# Minibinder mutants against a Streptococcus mutans RelE/ParE toxin

The target is a RelE/ParE family toxin from a type II toxin-antitoxin system of Streptococcus mutans.

Target sequence: MPMRFLRSMNYKVKFTQPAIDDLDDIYNYYETELSKLSADKVIKSLREATNLLTFSPEGGIDFNKRIGQEVIQGQSLKMFVAQQYLIFYIVVHSEVRIMRIISTKTNYMNELENLFKNFK

Starting binder: MSEEEIERLYEIAIERAKELGYLGVKEYAPDYPGDLKEAAEEAVEKVLKMEVLKKNAEAAVEIYKDDPELLVAAFQINIMHNVILGPTDRFNFN

The predicted pose of the binder on its target:
Amino acid sequence: MPMRFLRSMNYKVKFTQPAIDDLDDIYNYYETELSKLSADKVIKSLREATNLLTFSPEGGIDFNKRIGQEVIQGQSLKMFVAQQYLIFYIVVHSEVRIMRIISTKTNYMNELENLFKNFK
Amino acid sequence: MSEEEIERLYEIAIERAKELGYLGVKEYAPDYPGDLKEAAEEAVEKVLKMEVLKKNAEAAVEIYKDDPELLVAAFQINIMHNVILGPTDRFNFN
């Protein structure tokens, strides 16, 4: 039996405005550099990746533990890989809150404070 | 990173995908009439035979070869995507 019939319904995915802005930036990049079709495909793929978090949001990487510090104070920041992008999220009760979507090709490790400064 | 290490990381990702599939079915479809663990393992194993999965795994290696933790995560999501959403090239947007 394909597992496609067995979707999780415990968690809802919600995007913060910075994450929505990140998706818009990614769309514009692919639309400009390749095509609208390419931009549509990458956004669909990223949204599908975030929907997989409804099955087991605990399956992502504990980013605080990985880097040895809290990026957003008081929050257990987790990270999920989708293609060349890192999807940063937190889990609040039954909500998976997408905080940022950042390319692995950027210097994001040196920009953590700036990238997450608006979350409290 | 050696080819042998990459293969080991891929095996870890396979086991994690099977575990996540089992836990998801157990939590949200407890009335499934068959063996839940066997069903989850079978679904993952069917996906592993697909050419698109191999292509996606090779793409993940090119991106994450210097970071074992991220490579395992990329392999894992690649498997889960194909199990849940069907076969699609997750790395080629041309």

All structures and binding effects here are computed, so they are plausible estimates and not measurements.

## 1. Y64V

In the starting binder, the first baseline, Tyr64 on helix 3 lies against target Val81, Gln83 and Thr104 and hydrogen-bonds to the Gln83 backbone. Swapping it for valine is a large predicted loss. The model can no longer place the binder reliably, probably because valine has neither the ring's reach nor its hydroxyl. Tyr64 stays.

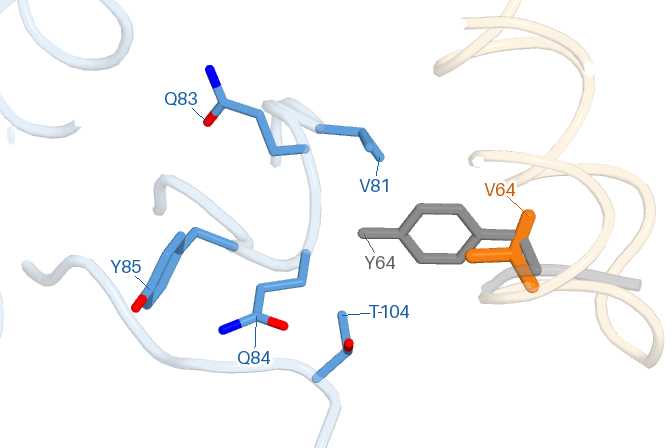
Y64V laid onto the baseline pose, with the old side chain gray, the new one orange, and target residues including Val81, Gln83 and Thr104 blue. Throughout, dashed lines are the polar contacts of just the one model drawn; only those that persist from model to model count as bonds in the text.

## 2. D67N

Binder Asp67, in the loop before helix 4, forms a salt bridge with target Arg66. Asparagine here is predicted to destabilize the complex severely, and is not kept. No dependable binding arrangement emerges. Since the two side chains are nearly the same shape, the negative charge is likely what matters.

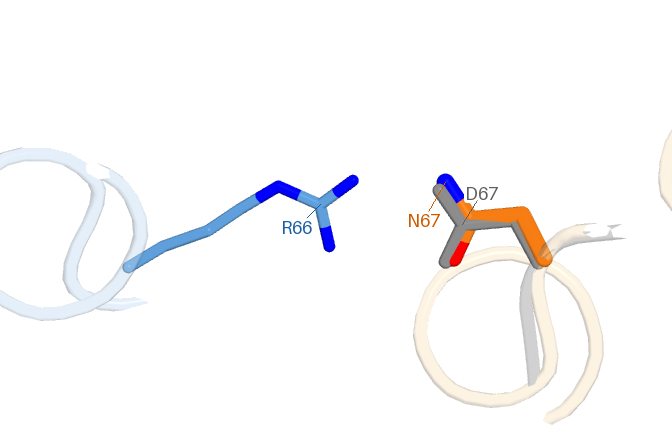
D67N laid onto the baseline pose beside target Arg66.

## 3. L20M and A40K

Binder Leu20 on helix 1 grazes target Ser56, and Ala40 on helix 2 grazes target Met3. With methionine and lysine in their places, the mutant is less likely to bind, by the model, so the baseline stands.

Neither new side chain holds a contact, and the binder shifts. Its Tyr28 moves from target Asn10 to Ser56, while its His81 and Ile84 leave target Ala49 and Leu52. The lost nonpolar contacts may explain the result, though either swap could be responsible.

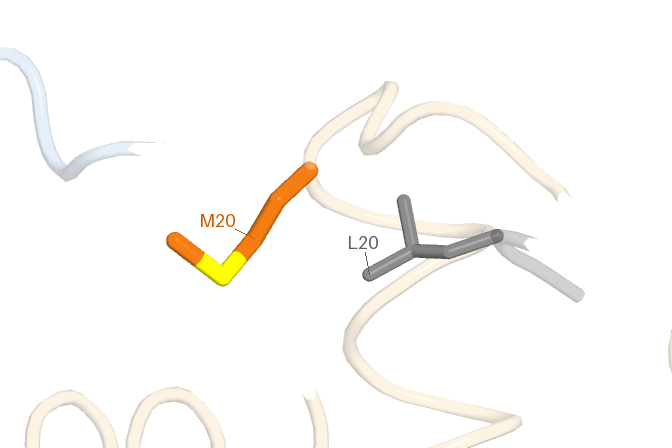
L20M, with the old binder laid onto the new pose and no target residue near enough to draw.

## 4. E27R

Glu27 on binder helix 1 only brushes target Asn10. Reversing its charge with arginine brings a large predicted gain, and this mutant becomes the baseline.

Arg27 rests against target Tyr11, hydrogen-bonds to the Phe55 backbone and forms a salt bridge with Glu58. A long cation probably suits this loop because it reaches both the backbone and an acid that glutamate would repel. Nearby, binder Leu20 meets target Glu58 and binder Tyr28 bonds to the target's Tyr11 backbone, although binder Arg90 loses its salt bridge with target Glu48.

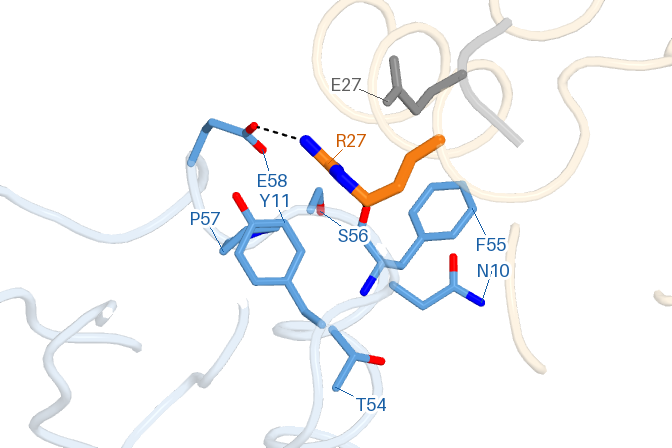
E27R among target Asn10, Tyr11, Phe55 and Glu58.

## 5. G24D and R27S

On binder helix 1, aspartate replaces Gly24, which skims target Phe55, and serine replaces Arg27, which engages target Tyr11, Phe55 and Glu58. The pair is predicted to be very harmful and is dropped.

Neither new residue keeps a steady contact, and binder Leu20 and Tyr28 lose contacts too. Losing arginine is a plausible cause, but the added acid may also contribute.

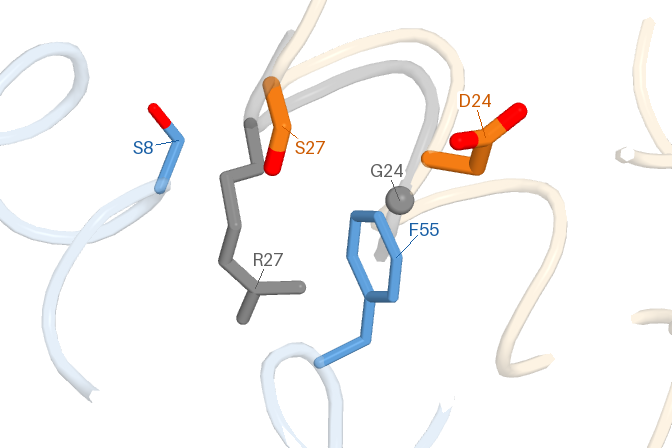
R27S and G24D near target Ser8 and Phe55, with the old binder laid onto the new pose.

## 6. I63S

In the baseline, Ile63 on binder helix 3 makes only glancing contact with target Gln83 and Thr104. Serine is predicted to be harmless, though no improvement, and is not adopted. It has no lasting contact with the target, which suggests that isoleucine's bulk adds little here.

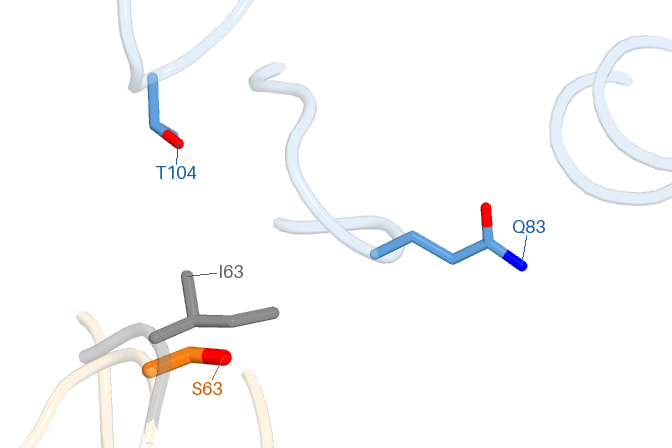
I63S beside target Gln83 and Thr104.

## 7. I63Q

The same binder Ile63, at the fringe of target Gln83 and Thr104, now becomes glutamine. Predicted binding is essentially unchanged, and isoleucine stays. Gln63 leans on target Gln84, while binder Pro30 loses contact with target Leu6. With both short and long polar residues tolerated, the position seems peripheral.

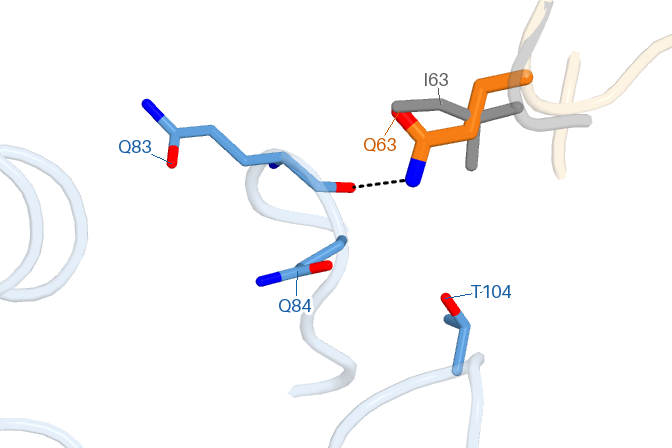
I63Q with target Gln83, Gln84 and Thr104.

## 8. Y64A and A73G

Two binder residues shrink: Tyr64, which contacts target Val81, Thr104 and the Gln83 backbone, and Ala73 on helix 4, which sits against target Ile61 and Val81. By the model, this mutant is far less likely to bind, and it is set aside.

Its position on the target becomes uncertain. Both swaps remove material around target Val81, and glycine may also loosen the helix, but their effects cannot be separated.

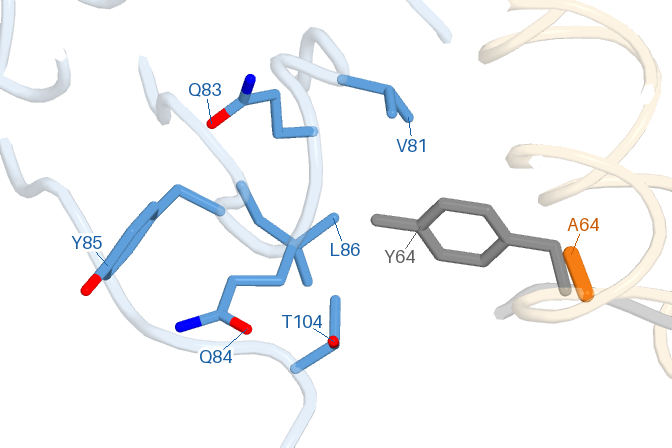
Y64A laid onto the baseline pose near target Val81, Gln83 and Thr104.

## 9. L20K

Binder Leu20 now lies along target loop residues Ser56, Glu58 and Gly59. A large predicted loss follows the swap to lysine, so leucine remains.

Lys20 just reaches target Ser56 and forms no salt bridge with Glu58. Binder Tyr28 and Gln76 also lose their hydrogen bonds to the target backbone at Tyr11 and Gly59. Leucine's nonpolar shape apparently serves this spot better than a positive charge, even near an acid.

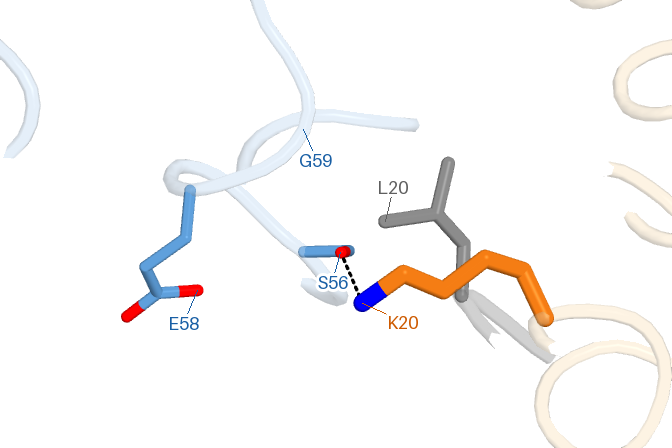
L20K beside target Ser56, Glu58 and Gly59.

## 10. R27V

Valine replaces binder Arg27, the partner of target Tyr11, Phe55 and Glu58. The swap is predicted to destabilize the complex and is not carried forward.

Val27 finds no stable partner, and binder Leu20 comes off the target loop, although binder Arg90 regains its salt bridge with target Glu48. This single swap supports the idea that arginine's reach and charge help anchor helix 1.

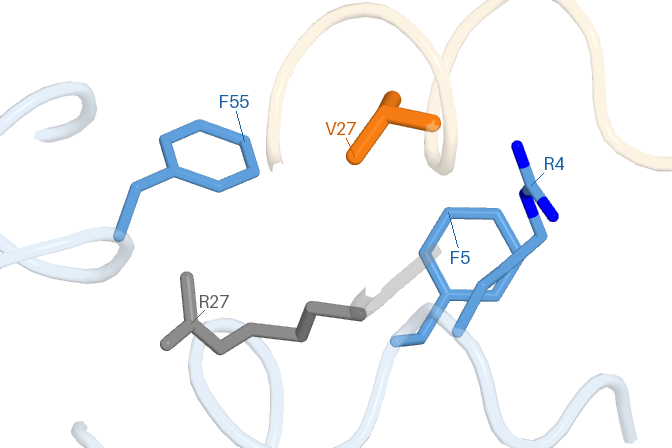
R27V with target Arg4, Phe5 and Phe55, the old binder laid onto the new pose.

## 11. L85Y

Leu85 on binder helix 4 touches Glu48 and Leu52 on a target helix. Tyrosine is predicted to be helpful, and joins Arg27 in the new baseline. It touches the same residues, so the contacts alone do not explain the gain. Its broad ring and polar tip may better match this partly charged, partly nonpolar surface.

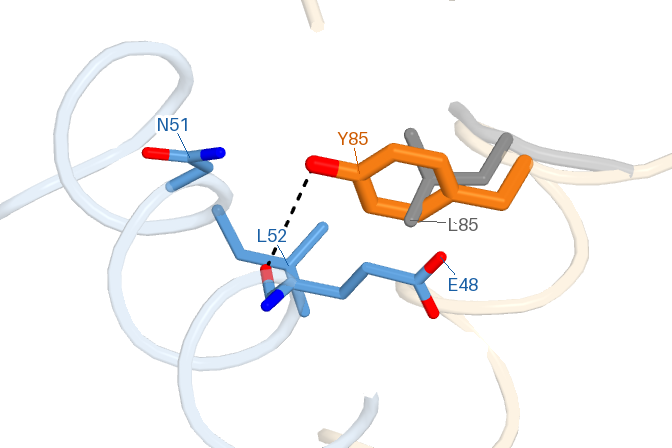
L85Y against target Glu48, Asn51 and Leu52.

## 12. Y28S and L70D

Binder Tyr28 on helix 1 nestles among target Asn10, Thr54 and Phe55 and hydrogen-bonds to the backbone of Tyr11 and Thr54. Binder Leu70 on helix 4 contacts target Arg66 and Leu86. Swapping them for serine and aspartate gives a large predicted loss, and the baseline holds.

The model finds no convincing placement. Removing the ring or putting a charge beside target Leu86 could each be costly.

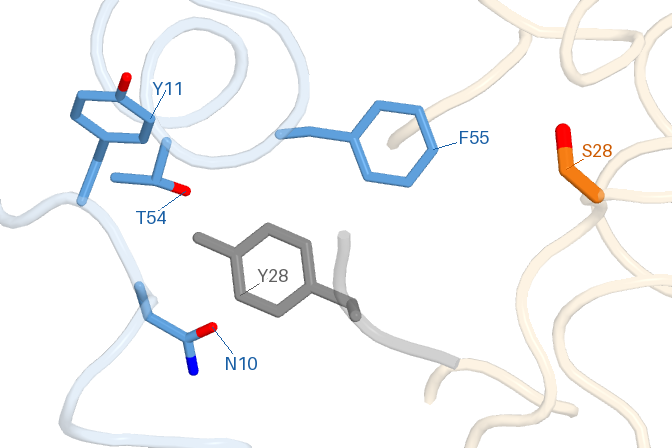
Y28S laid onto the baseline pose among target Asn10, Tyr11, Thr54 and Phe55.

## 13. E69P

Glu69, early in binder helix 4, rests on target Ile61 and forms a salt bridge with Arg66. Proline makes binding less likely, by the model, and is rejected.

Pro69 scarcely reaches either residue. Binder His81 and Tyr85 also leave target Leu52, despite new contacts around helix 1. The missing salt bridge is a likely cause, perhaps compounded by proline's rigid backbone.

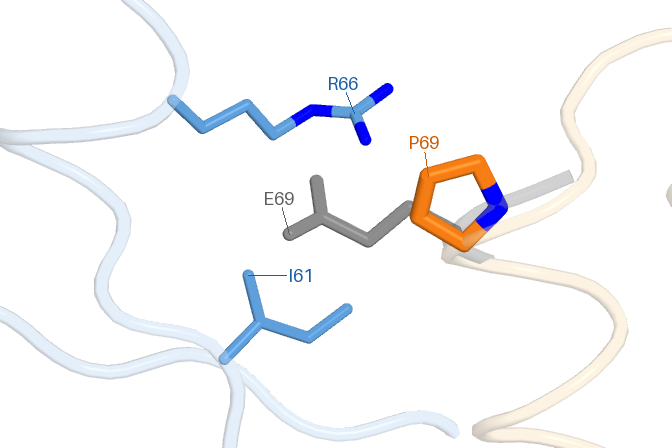
E69P beside target Ile61 and Arg66.

## 14. A73W

Binder Ala73, tucked against target Ile61 and Val81, becomes tryptophan. The result is a predicted loss, so alanine stays.

Trp73 keeps both partners and adds target Gly59, Gly60 and Phe80, but binder Leu20 and Leu23 lose their hold on target Glu58. The bulky ring may wedge that loop away from helix 1, so that local contacts come at a cost elsewhere.

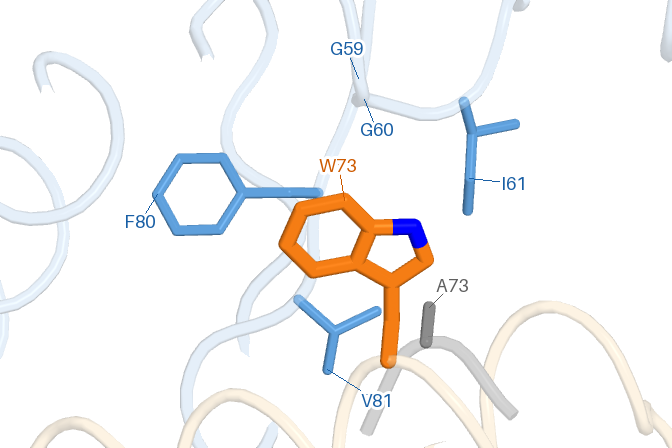
A73W among target Gly59, Gly60, Ile61, Phe80 and Val81.

## 15. Y28R and I84F

Arginine replaces binder Tyr28, which engages target Asn10, Tyr11, Thr54 and Phe55. Phenylalanine replaces Ile84 on binder helix 4, which covers target Leu52 and Phe55. Together the swaps are predicted to be neutral, and the baseline is unchanged.

Arg28 hydrogen-bonds to target Thr54 and lies against Phe55, while Phe84 keeps isoleucine's partners. Both may preserve enough of the old roles, or one may offset the other.

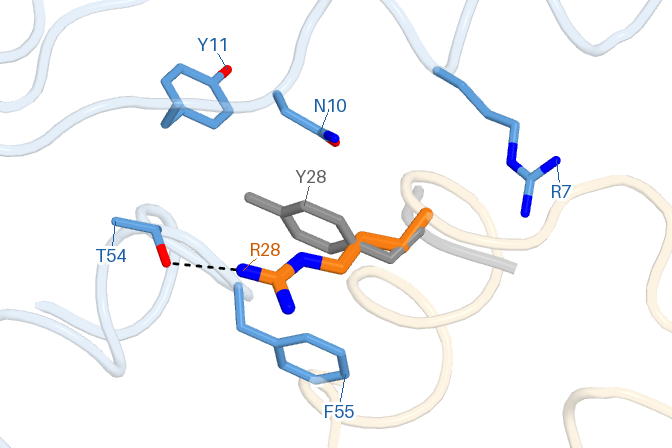
Y28R near target Asn10, Tyr11, Thr54 and Phe55.

## 16. Y64S

Binder Tyr64, still against target Val81, Gln83 and Thr104, becomes serine. This swap is predicted to be harmful and is not kept.

Ser64 makes no consistent contact, though binder Arg27 and Tyr28 pick up some elsewhere. A hydroxyl on so short a side chain presumably cannot reach the target's Gln83 backbone. As with valine, a smaller residue seems unable to replace the ring.

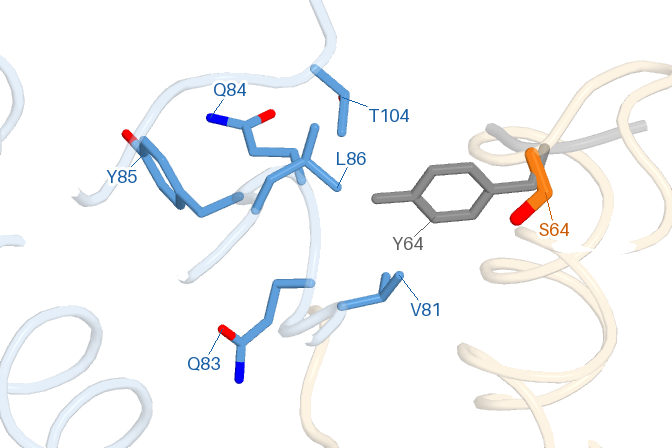
Y64S near target Val81, Gln83 and Thr104.

## 17. V25L and I77F

Binder Val25 on helix 1, which grazes target Phe55, becomes leucine. Binder Ile77 on helix 4, which contacts target Leu52 and Phe80, becomes phenylalanine. The pair is predicted to stabilize the complex, and both swaps enter the baseline.

Leu25 remains marginal, whereas Phe77 keeps the old partners and adds target Ala49, Val81, Ala82 and Gln83. Binder Arg27 also gains target Pro57. The ring plausibly fills a largely nonpolar space between the target's helix and strand, but no mutant isolates its contribution.

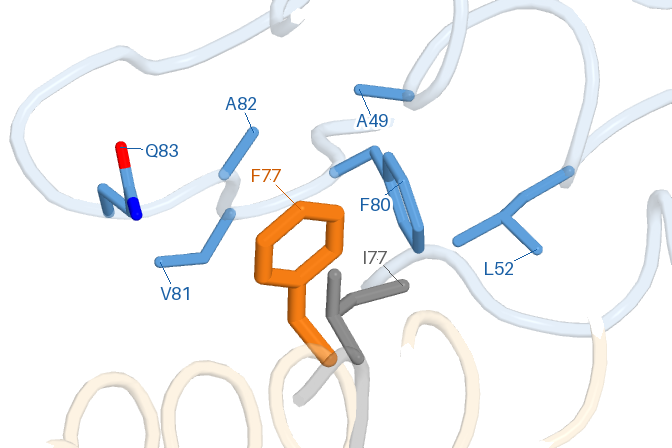
I77F among target Ala49, Leu52, Phe80, Val81, Ala82 and Gln83.

## 18. Q76N

Gln76 on binder helix 4 hydrogen-bonds to the backbone of target Gly59. With the shorter asparagine, the mutant is about as likely to bind, by the model, and glutamine is retained.

Asn76 loses the bond and only skims that glycine. Meanwhile binder Arg16 bonds to the target's Glu58 backbone, and binder Tyr32 meets target Pro2 and Phe5, which may compensate.

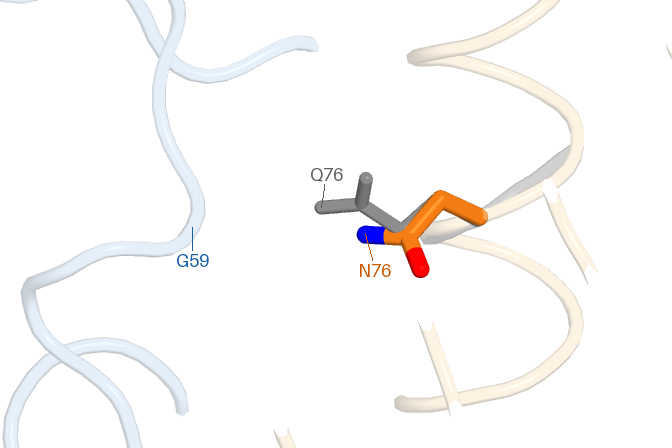
Q76N beside target Gly59.

## 19. R27Y and Y28H

Binder Arg27 and Tyr28 together span target Asn10, Tyr11, Thr54, Phe55, Pro57 and Glu58. Swapping them for tyrosine and histidine is a predicted loss, and neither is kept.

Tyr27 merely brushes target Asn10. His28 touches target Met9 and Phe55, bonds to the Phe55 backbone, and pairs its own backbone with that of target Arg7. These contacts seemingly cannot make up for the lost ones, including the salt bridge, though either swap may carry the cost.

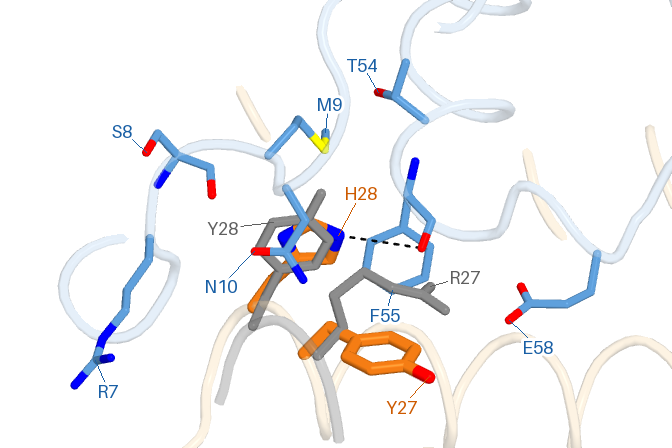
Y28H and R27Y with target Arg7, Met9, Asn10, Phe55 and Glu58.

## The best design and what the target wants

Mutant 17 ranks highest. It carries V25L, E27R, I77F and L85Y, and shows a large predicted gain over the start, with a confidently modelled interface.

Its sequence: MSEEEIERLYEIAIERAKELGYLGLKRYAPDYPGDLKEAAEEAVEKVLKMEVLKKNAEAAVEIYKDDPELLVAAFQFNIMHNVIYGPTDRFNFN

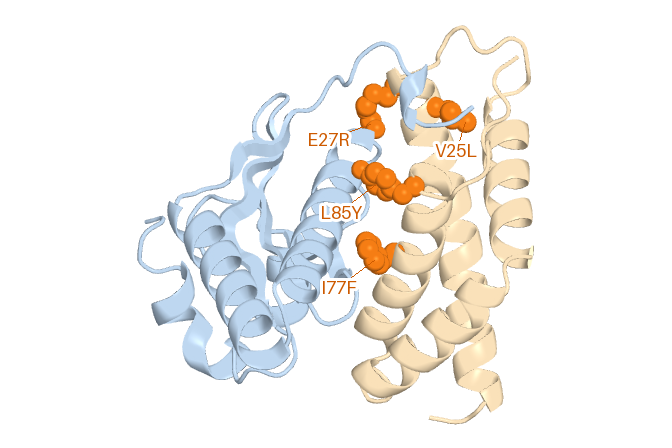
The whole final complex, with the target pale blue, the binder pale orange, and side chains that differ from the start as orange spheres.

On binder helix 1, the predictions favor arginine at 27 to reach target Glu58 and the Phe55 backbone, with leucine at 20 along the same loop. Position 28 appears to suit a large hydrogen-bonding residue. Further along the binder, they favor tyrosine at 64 against target Val81 and Gln83, and acids at 67 and 69 facing target Arg66.

On binder helix 4, they favor a small alanine at 73 and tyrosine at 85 over target Glu48 and Leu52. Leucine at 70, phenylalanine at 77 and a bulky nonpolar residue at 84 also fit, though the evidence comes from paired swaps. Binder positions 63 and 76 look more tolerant.

The predictions argue against shrinking binder Tyr64, removing the charges at 27, 67 or 69, putting lysine at 20, or crowding 73 with tryptophan. Added bulk seems useful only where the rest of the interface stays seated.